Client: Which surface does this minibinder cover? The target is a Knr4/Smi1-like domain-containing protein from Archangiaceae, possibly just one domain of it.

Target: MSPIIKDSEPPVSKARIQEVEKLIGSELPEPYKRFLLKHNGGTPTPCEFLFRSKDKPPRPAILSWFLAIHDGPYENFLEHFKDFQGRIPGDTVAIARDPGGDLILLGLRGPLRGKIFFWTKKLEPLDGSPTPPELLHEVADDFDSFMNSLFDT

Starting binder: MGKIRIKIIPNHFSEDPSRPYILEVGSAIATASYYLSEKQKEEVVKFIEEQAKKGLSPNKTYKAIVEFVESLGAELLYPKLNEKYLNED

This is the structural model for those sequences.
């Protein structure tokens, strides 16, 4: 069941997405590109998802806002890309945030490609290196499954 | 230029059941999130409705809401400052 998306930014073109792909150094997985063309950012209803941590049962979290490709101040995709370089795994990109500023990540390359993860600041190593990808909380195998899994209580 | 963005979200995973809601409020200058109790949520909703009648700019509306929410003693969860837009009304 697909969520209702509200408060998206103005539509983004395929050409603009291609420019962003060059800036981040990777093509975005196709299901997420379809989402961006339809709903450049926005807030979903329902908005809860489950994430899985090593040695713990699945736990719920909240997706506040999908990031948008635009030049404005709200939930800006490229600003998050730049701000979190070197903190999140390099084969991922932030696509949304929770209410506390933690990130929903999309895998860009290799074994991570297309998968959805949840990253919290608690996952940052003390030495300042990026979070190893194996420590990411697992959320979904692909973007469409992620969207269909959103729920409310 | 911009608009005010306001969202009140149930916080079902909270370990503190006395604060079951999260307020997010944003404008061109900043986004802030707060934990709210049920009573604080009711007071904030009333205040937001009253602010909507005044016709203030989005940045002035943001500042008024944040000031009110903090006056209730609500716990700040997340501030983000948008320096690019610091001088917008």
């Amino acid at each position: 069941m697909s969520p209702i998306i509200k408060d998206s930014e103005p539509p983004v073109s395929k050409a603009r997405i291609q420019e962003v792909e060059k800036l981040i150094g990777s093509e975005l997985p196709e299901p997420y590109k379809r989402f961006l063309l339809k709903h450049n950012g926005g807030t979903p209803t329902p908005c809860e998802f489950l994430f899985r941590s090593k040695d713990k049962p699945p736990r719920p979290a909240i997706l506040s806002w999908f990031l948008a490709i635009h030049d404005g101040p709200y939930e800006n995709f490229l600003e998050h890309f730049k701000d979190f370089q070197g903190r999140i795994p390099g084969d991922t990109v932030a696509i949304a945030r929770d209410p506390g500023g933690d990130l929903i990540l999309l895998g860009l390359r290799g074994p991570l490609r297309g998968k959805i993860f949840f990253w919290t600041k608690k996952l940052e190593p003390l030495d300042g290196s990026p979070t190893p990808p194996e420590l990411l909380h697992e959320v979904a195998d692909d973007f469409d499954s992620f969207m269909n899994s959103l729920f409310d209580t | 230029m911009g608009k005010i963005r306001i969202k009140i979200i149930p916080n079902h995973f909270s370990e503190d059941p006395s604060r079951p809601y999260i307020l997010e409020v944003g404008s061109a200058i900043a986004t802030a999130s707060y934990y709210l109790s049920e009573k604080q949520k009711e007071e904030v909703v009333k205040f937001i409705e009253e602010q909507a009648k005044k016709g203030l700019s989005p940045n002035k509306t943001y500042k008024a809401i944040v000031e009110f929410v903090e006056s209730l003693g609500a716990e700040l969860l997340y501030p983000k400052l948008n320096e690019k837009y610091l001088n917008e009304d």

Consultant: It covers target strand residues, including I62, S64, W65 and R97, and loops carrying E9, P73, Y74, P99 and G100. All structures and outcomes here are model predictions, so experiments could show different effects on binding.

Client: What does replacing binder residues with K3E/K80R do?

Consultant: K3's backbone hydrogen-bonds to target Y74, and K80 forms a salt bridge with target E79. The predicted effect is strongly negative, with no reliable binding pose. Glutamate might be repelled by target E9, though either replacement could be responsible.

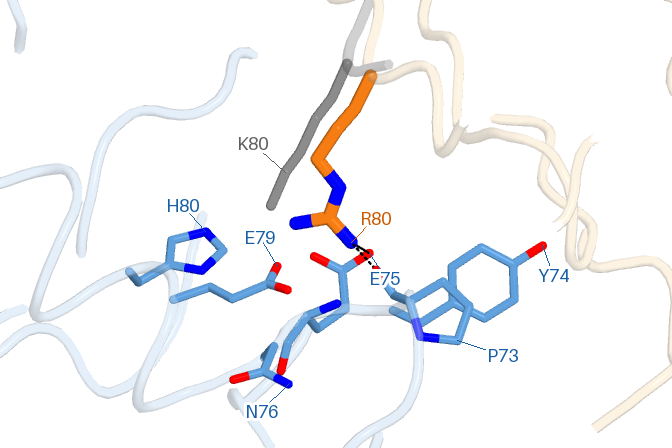
K80R near target Y74, E75 and E79, with old side chains gray, new ones orange and target residues blue. Here and below, any dashes link polar atoms that lie close in one sampled model; the text goes by what most predictions agree on, which may be fewer bonds.

Client: And G26T/Y78W?

Consultant: G26 has no lasting contact, while Y78 lies against target G100 and G101. This candidate scores far above the start and becomes the working design. W78 also reaches target R97, and T26 grazes target Y74, E75 and R97. Binder K3 gains a salt bridge to target E9, and binder K7 a hydrogen bond to target S64. Glycines leave backbone exposed, which may suit tryptophan's broad ring, but the two replacements share the credit.

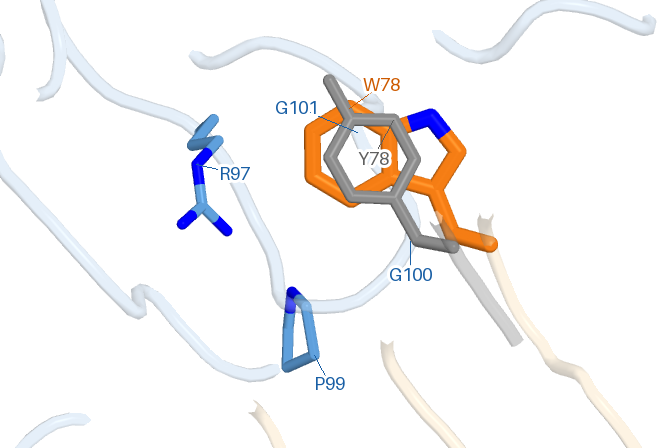
Y78W beside target R97, G100 and G101.

Client: How does E24D/W78T fare?

Consultant: E24 hydrogen-bonds to target S64 and W65 and pairs with R97, despite the like-charged E75 nearby. W78 covers the target's glycines and R97. The pair is predicted to diminish binding sharply, leaving no dependable pose. Aspartate may fall short of those partners, and threonine offers much less surface.

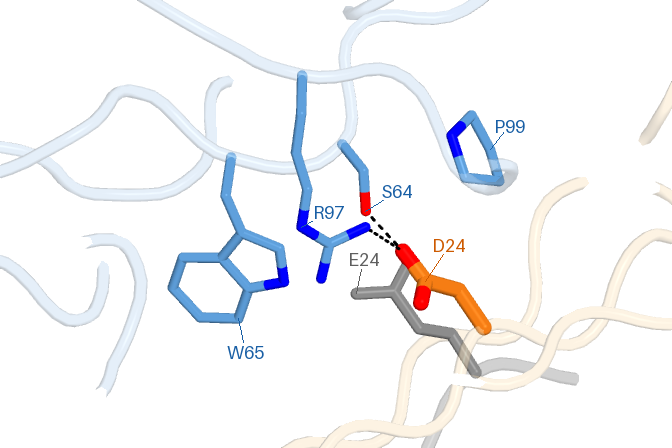
E24D among target S64, W65 and R97.

Client: What about H12L/Y85L?

Consultant: H12 rests on target T153, and Y85 on target P73. This scores far below the working design, and its placement is uncertain. Aromatic rings stack well on proline, so losing Y85's ring is one possible cause.

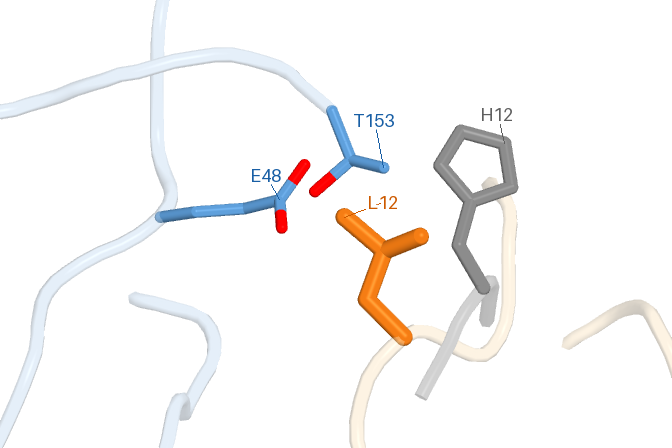
H12L overlaid on the earlier design's pose, near target E48 and T153.

Client: And I22T/N82D?

Consultant: I22 sits against target P99, while N82 brushes target P73. The predicted effect is heavily negative, without a trustworthy pose. Threonine may weaken a nonpolar contact, and aspartate adds charge near an already acidic surface.

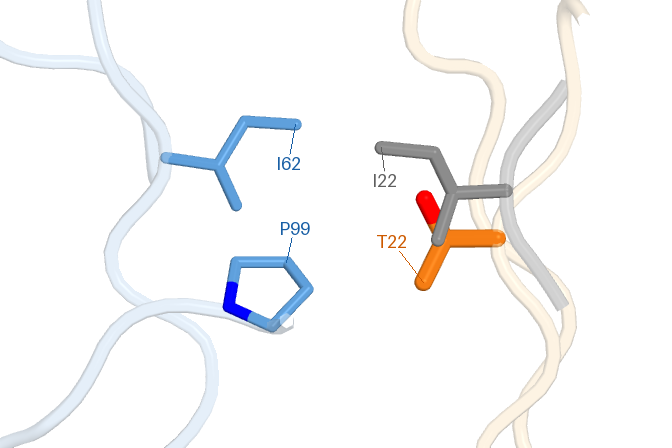
I22T near target I62 and P99.

Client: What happens with N11Q/T26S?

Consultant: N11 just reaches target I62, and T26 skims target Y74, E75 and R97. The candidate scores below the working design. Q11 keeps its faint contact, but S26 has no steady one, and binder K3 loses its bridge to target E9. Threonine's methyl group may help seat this region.

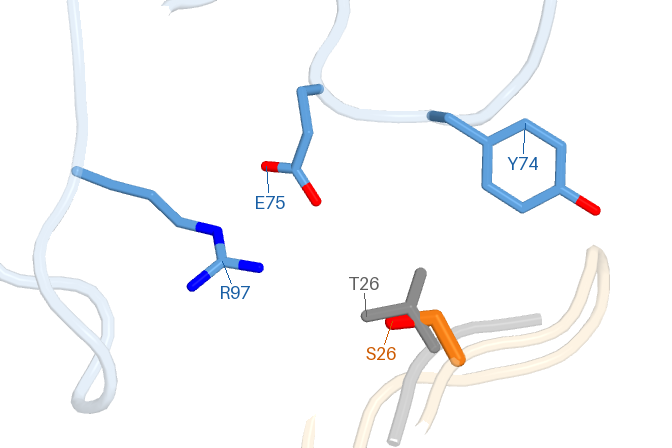
T26S near target Y74, E75 and R97.

Client: And E24D/T31Q?

Consultant: E24 links target S64, W65 and R97, while T31 lightly touches target E75 and R97. These replacements are predicted to diminish binding greatly, and no convincing pose emerges. Both candidates carrying D24 drop steeply, suggesting that glutamate's reach matters, though neither isolates it.

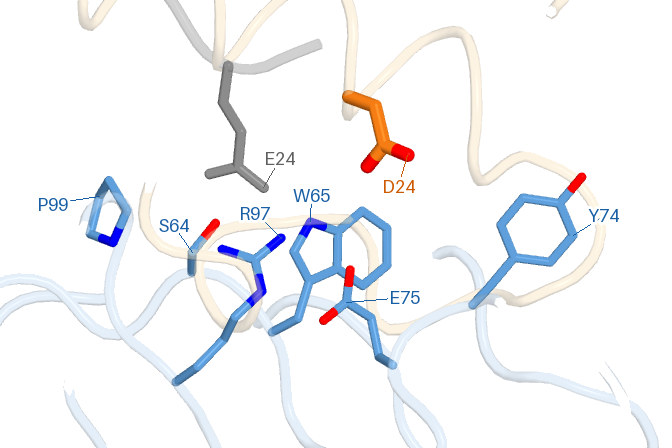
E24D overlaid on the earlier design's pose, with target S64, W65 and R97.

Client: What of T31I/W78Y?

Consultant: T31 and W78 both meet target R97, with W78 also spanning G100 and G101. This scores far below the working design, with no reliable pose. The starting binder forms an interface with Y78, so isoleucine's added bulk beside charged target residues may contribute.

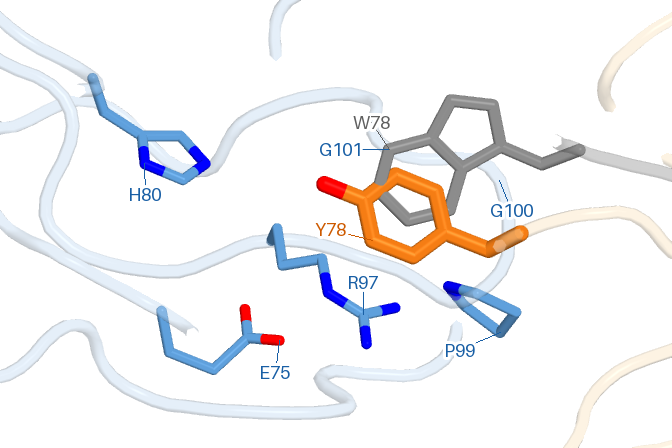
W78Y near target R97, G100 and G101.

Client: And A32K/W78Y?

Consultant: A32 has no stable target contact, and W78 covers that same patch. The predicted effect is severely negative, leaving the pose unresolved. The smaller ring may cost packing, while lysine could disturb the binder's own strand.

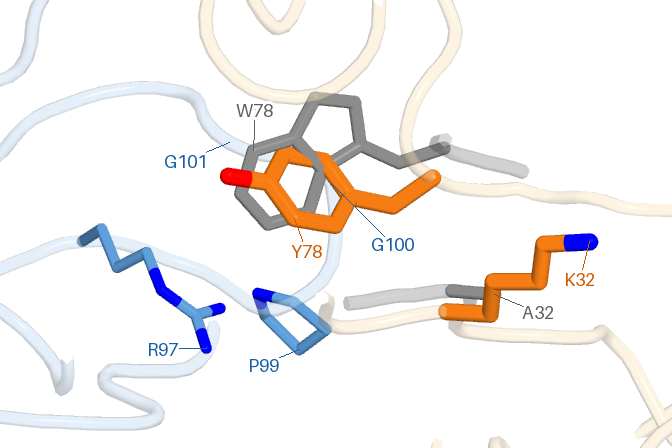
W78Y and A32K, with target R97, P99, G100 and G101.

Client: How about S33A/W78F?

Consultant: S33 hydrogen-bonds to the backbone of target P99, next to the glycines under W78. The candidate falls far below the working design in score and has no credible pose. Alanine lacks serine's hydroxyl and phenylalanine covers less than tryptophan, so both may loosen the hold on this loop.

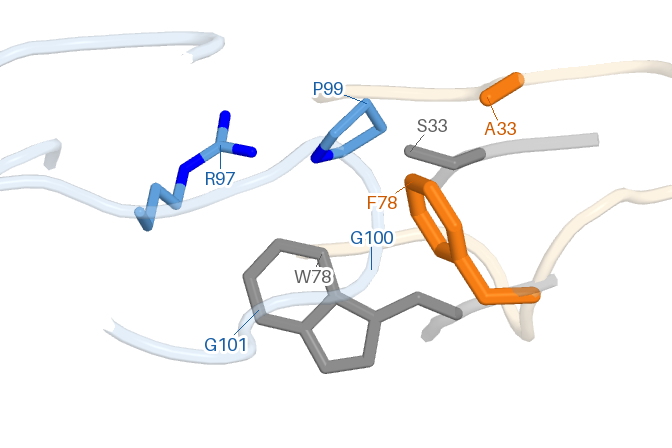
W78F and S33A, with target R97, P99, G100 and G101.

Client: And G2S/A30G?

Consultant: G2 grazes target Y74, and A30 makes no consistent contact. The pair is predicted to boost binding and joins the working design. S2 still only grazes Y74 and G30 gains no partner, so the contacts don't explain the improvement.

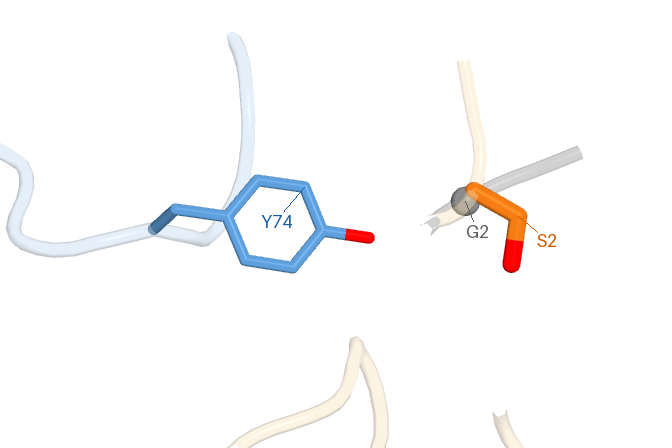
G2S beside target Y74.

Client: What does T61D/N82H do?

Consultant: T61, in a binder helix, has no steady target contact, while N82 brushes target P73. The predicted effect is strongly negative, and the pose is uncertain. Aspartate is generally poor within helices and might unsettle the fold.

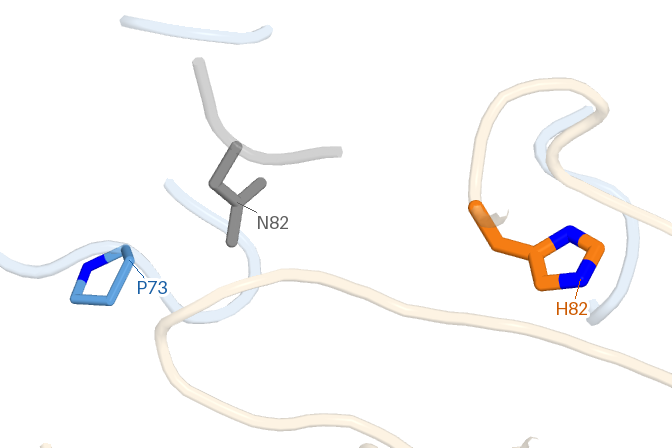
N82H overlaid on the earlier design's pose, near target P73.

Client: And N82H/E88A?

Consultant: Alongside N82's light touch on target P73, E88 has no regular partner on the target. This scores below the working design. H82 packs against P73, and binder A28 gains a backbone hydrogen bond to target Y74, so the contacts leave the decline unexplained.

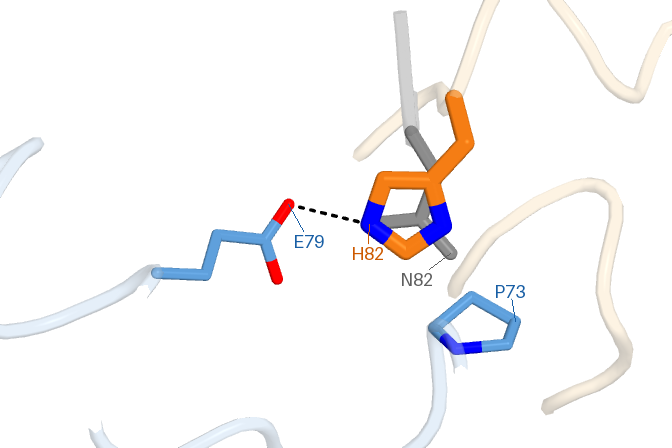
N82H near target P73 and E79.

Client: What about Q51R/N82H?

Consultant: Q51 is another helix residue without lasting target contact, and N82 again brushes target P73. Together they are predicted to diminish binding steeply, with no dependable pose. Since H82 permits a pose alongside E88A, the helix replacements may deepen the losses here and with T61D.

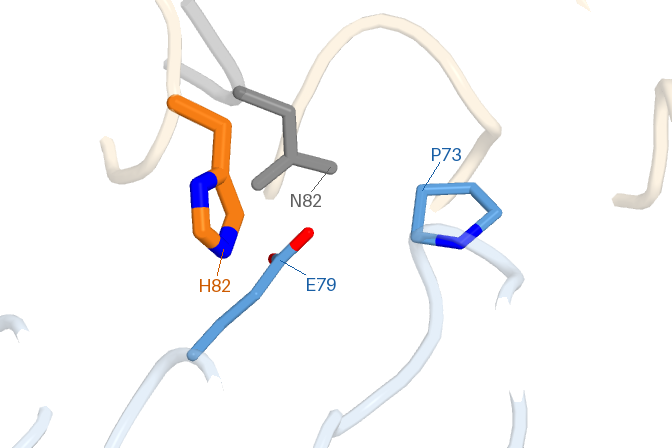
N82H overlaid on the earlier design's pose, with target P73 and E79.

Client: And I9L/A28L?

Consultant: I9 packs against target I62, and A28 skims target P73 and Y74. The predicted effect is negative. L9 adds target P99, L28 presses on P73 and Y74, and binder H12 gains a hydrogen bond to target T153. However, binder Y85 loses P73, so the larger L28 may displace a useful ring.

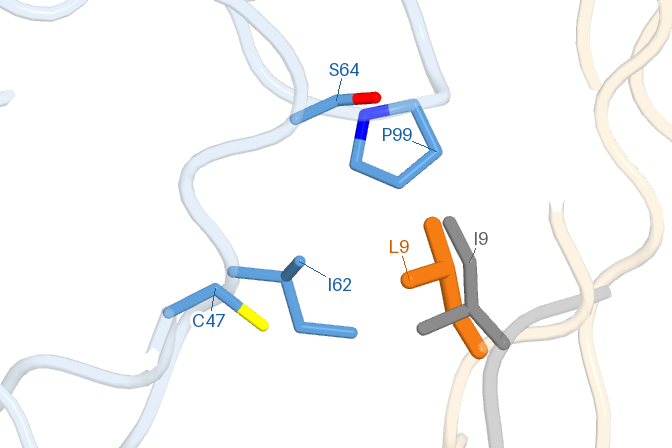
I9L near target I62, S64 and P99.

Client: How does K80Q/Y85F fare?

Consultant: K80 has no steady target contact in the working design, while Y85 rests on target P73. The candidate scores below that design. Neither new residue holds a contact, hinting that tyrosine's hydroxyl helps position the ring.

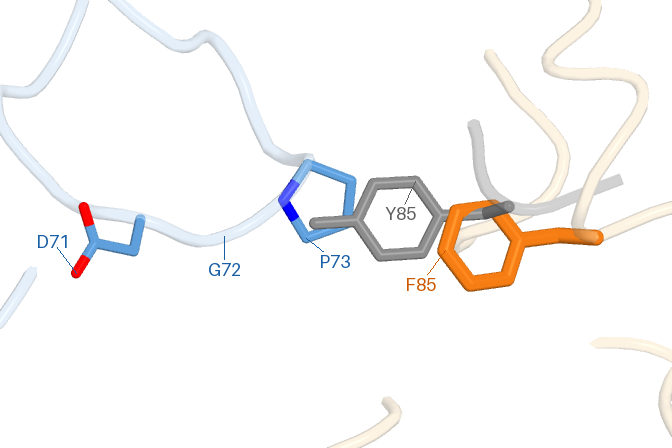
Y85F near target D71, G72 and P73.

Client: And K3N/K80R?

Consultant: K3 pairs with target E9, packs on target Y74 and hydrogen-bonds to it through the backbone. K80 lacks a stable partner. The pair is predicted to diminish binding greatly. N3 keeps only the backbone bond, while R80 forms salt bridges with target E79 and D83. Those apparently cannot offset losing K3, although R80 appears in both K3 candidates and could itself be harmful.

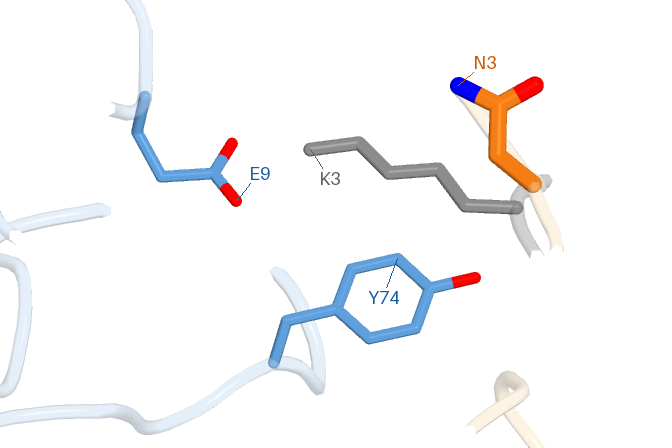
K3N near target E9 and Y74.

Client: Which design comes out best overall?

Consultant: The one carrying G2S/G26T/A30G/Y78W, which scores far above the start and has a confidently predicted interface.

Its sequence: MSKIRIKIIPNHFSEDPSRPYILEVTSAIGTASYYLSEKQKEEVVKFIEEQAKKGLSPNKTYKAIVEFVESLGAELLWPKLNEKYLNED

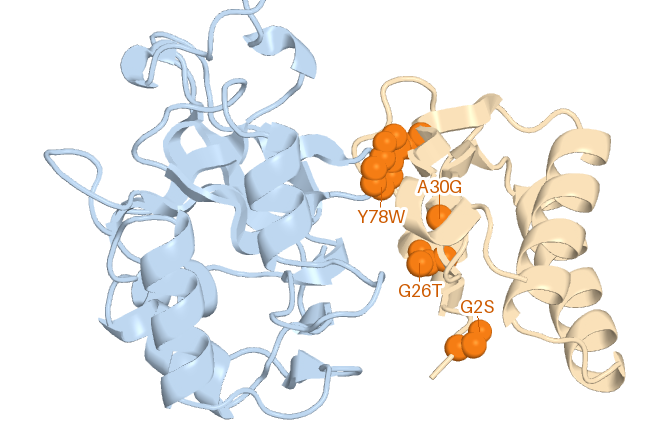
The final complex, with the target pale blue, the binder pale orange and side chains differing from the start as orange spheres.

Client: So what does this target want from a binder?

Consultant: The predictions favor a broad ring, binder W78, over target R97, G100 and G101, together with binder T26. They favor a long acidic side chain, binder E24, reaching target S64, W65 and R97. Positive charges on the binder complement it, with K3 and R5 pairing with target E9 and K7 hydrogen-bonding to target T43 and S64.

Around the target's P99 loop, they favor the binder's nonpolar I22 and L77 and the hydroxyl of S33. Binder I9, H12, F13 and Y85 cover target I62, T153, P60 and P73, respectively.

They disfavor shortening binder E24, shrinking W78, removing K3's charge or dislodging Y85, and extra contacts alone do not ensure a better prediction. Because every candidate changes two residues, each single-position preference remains an inference.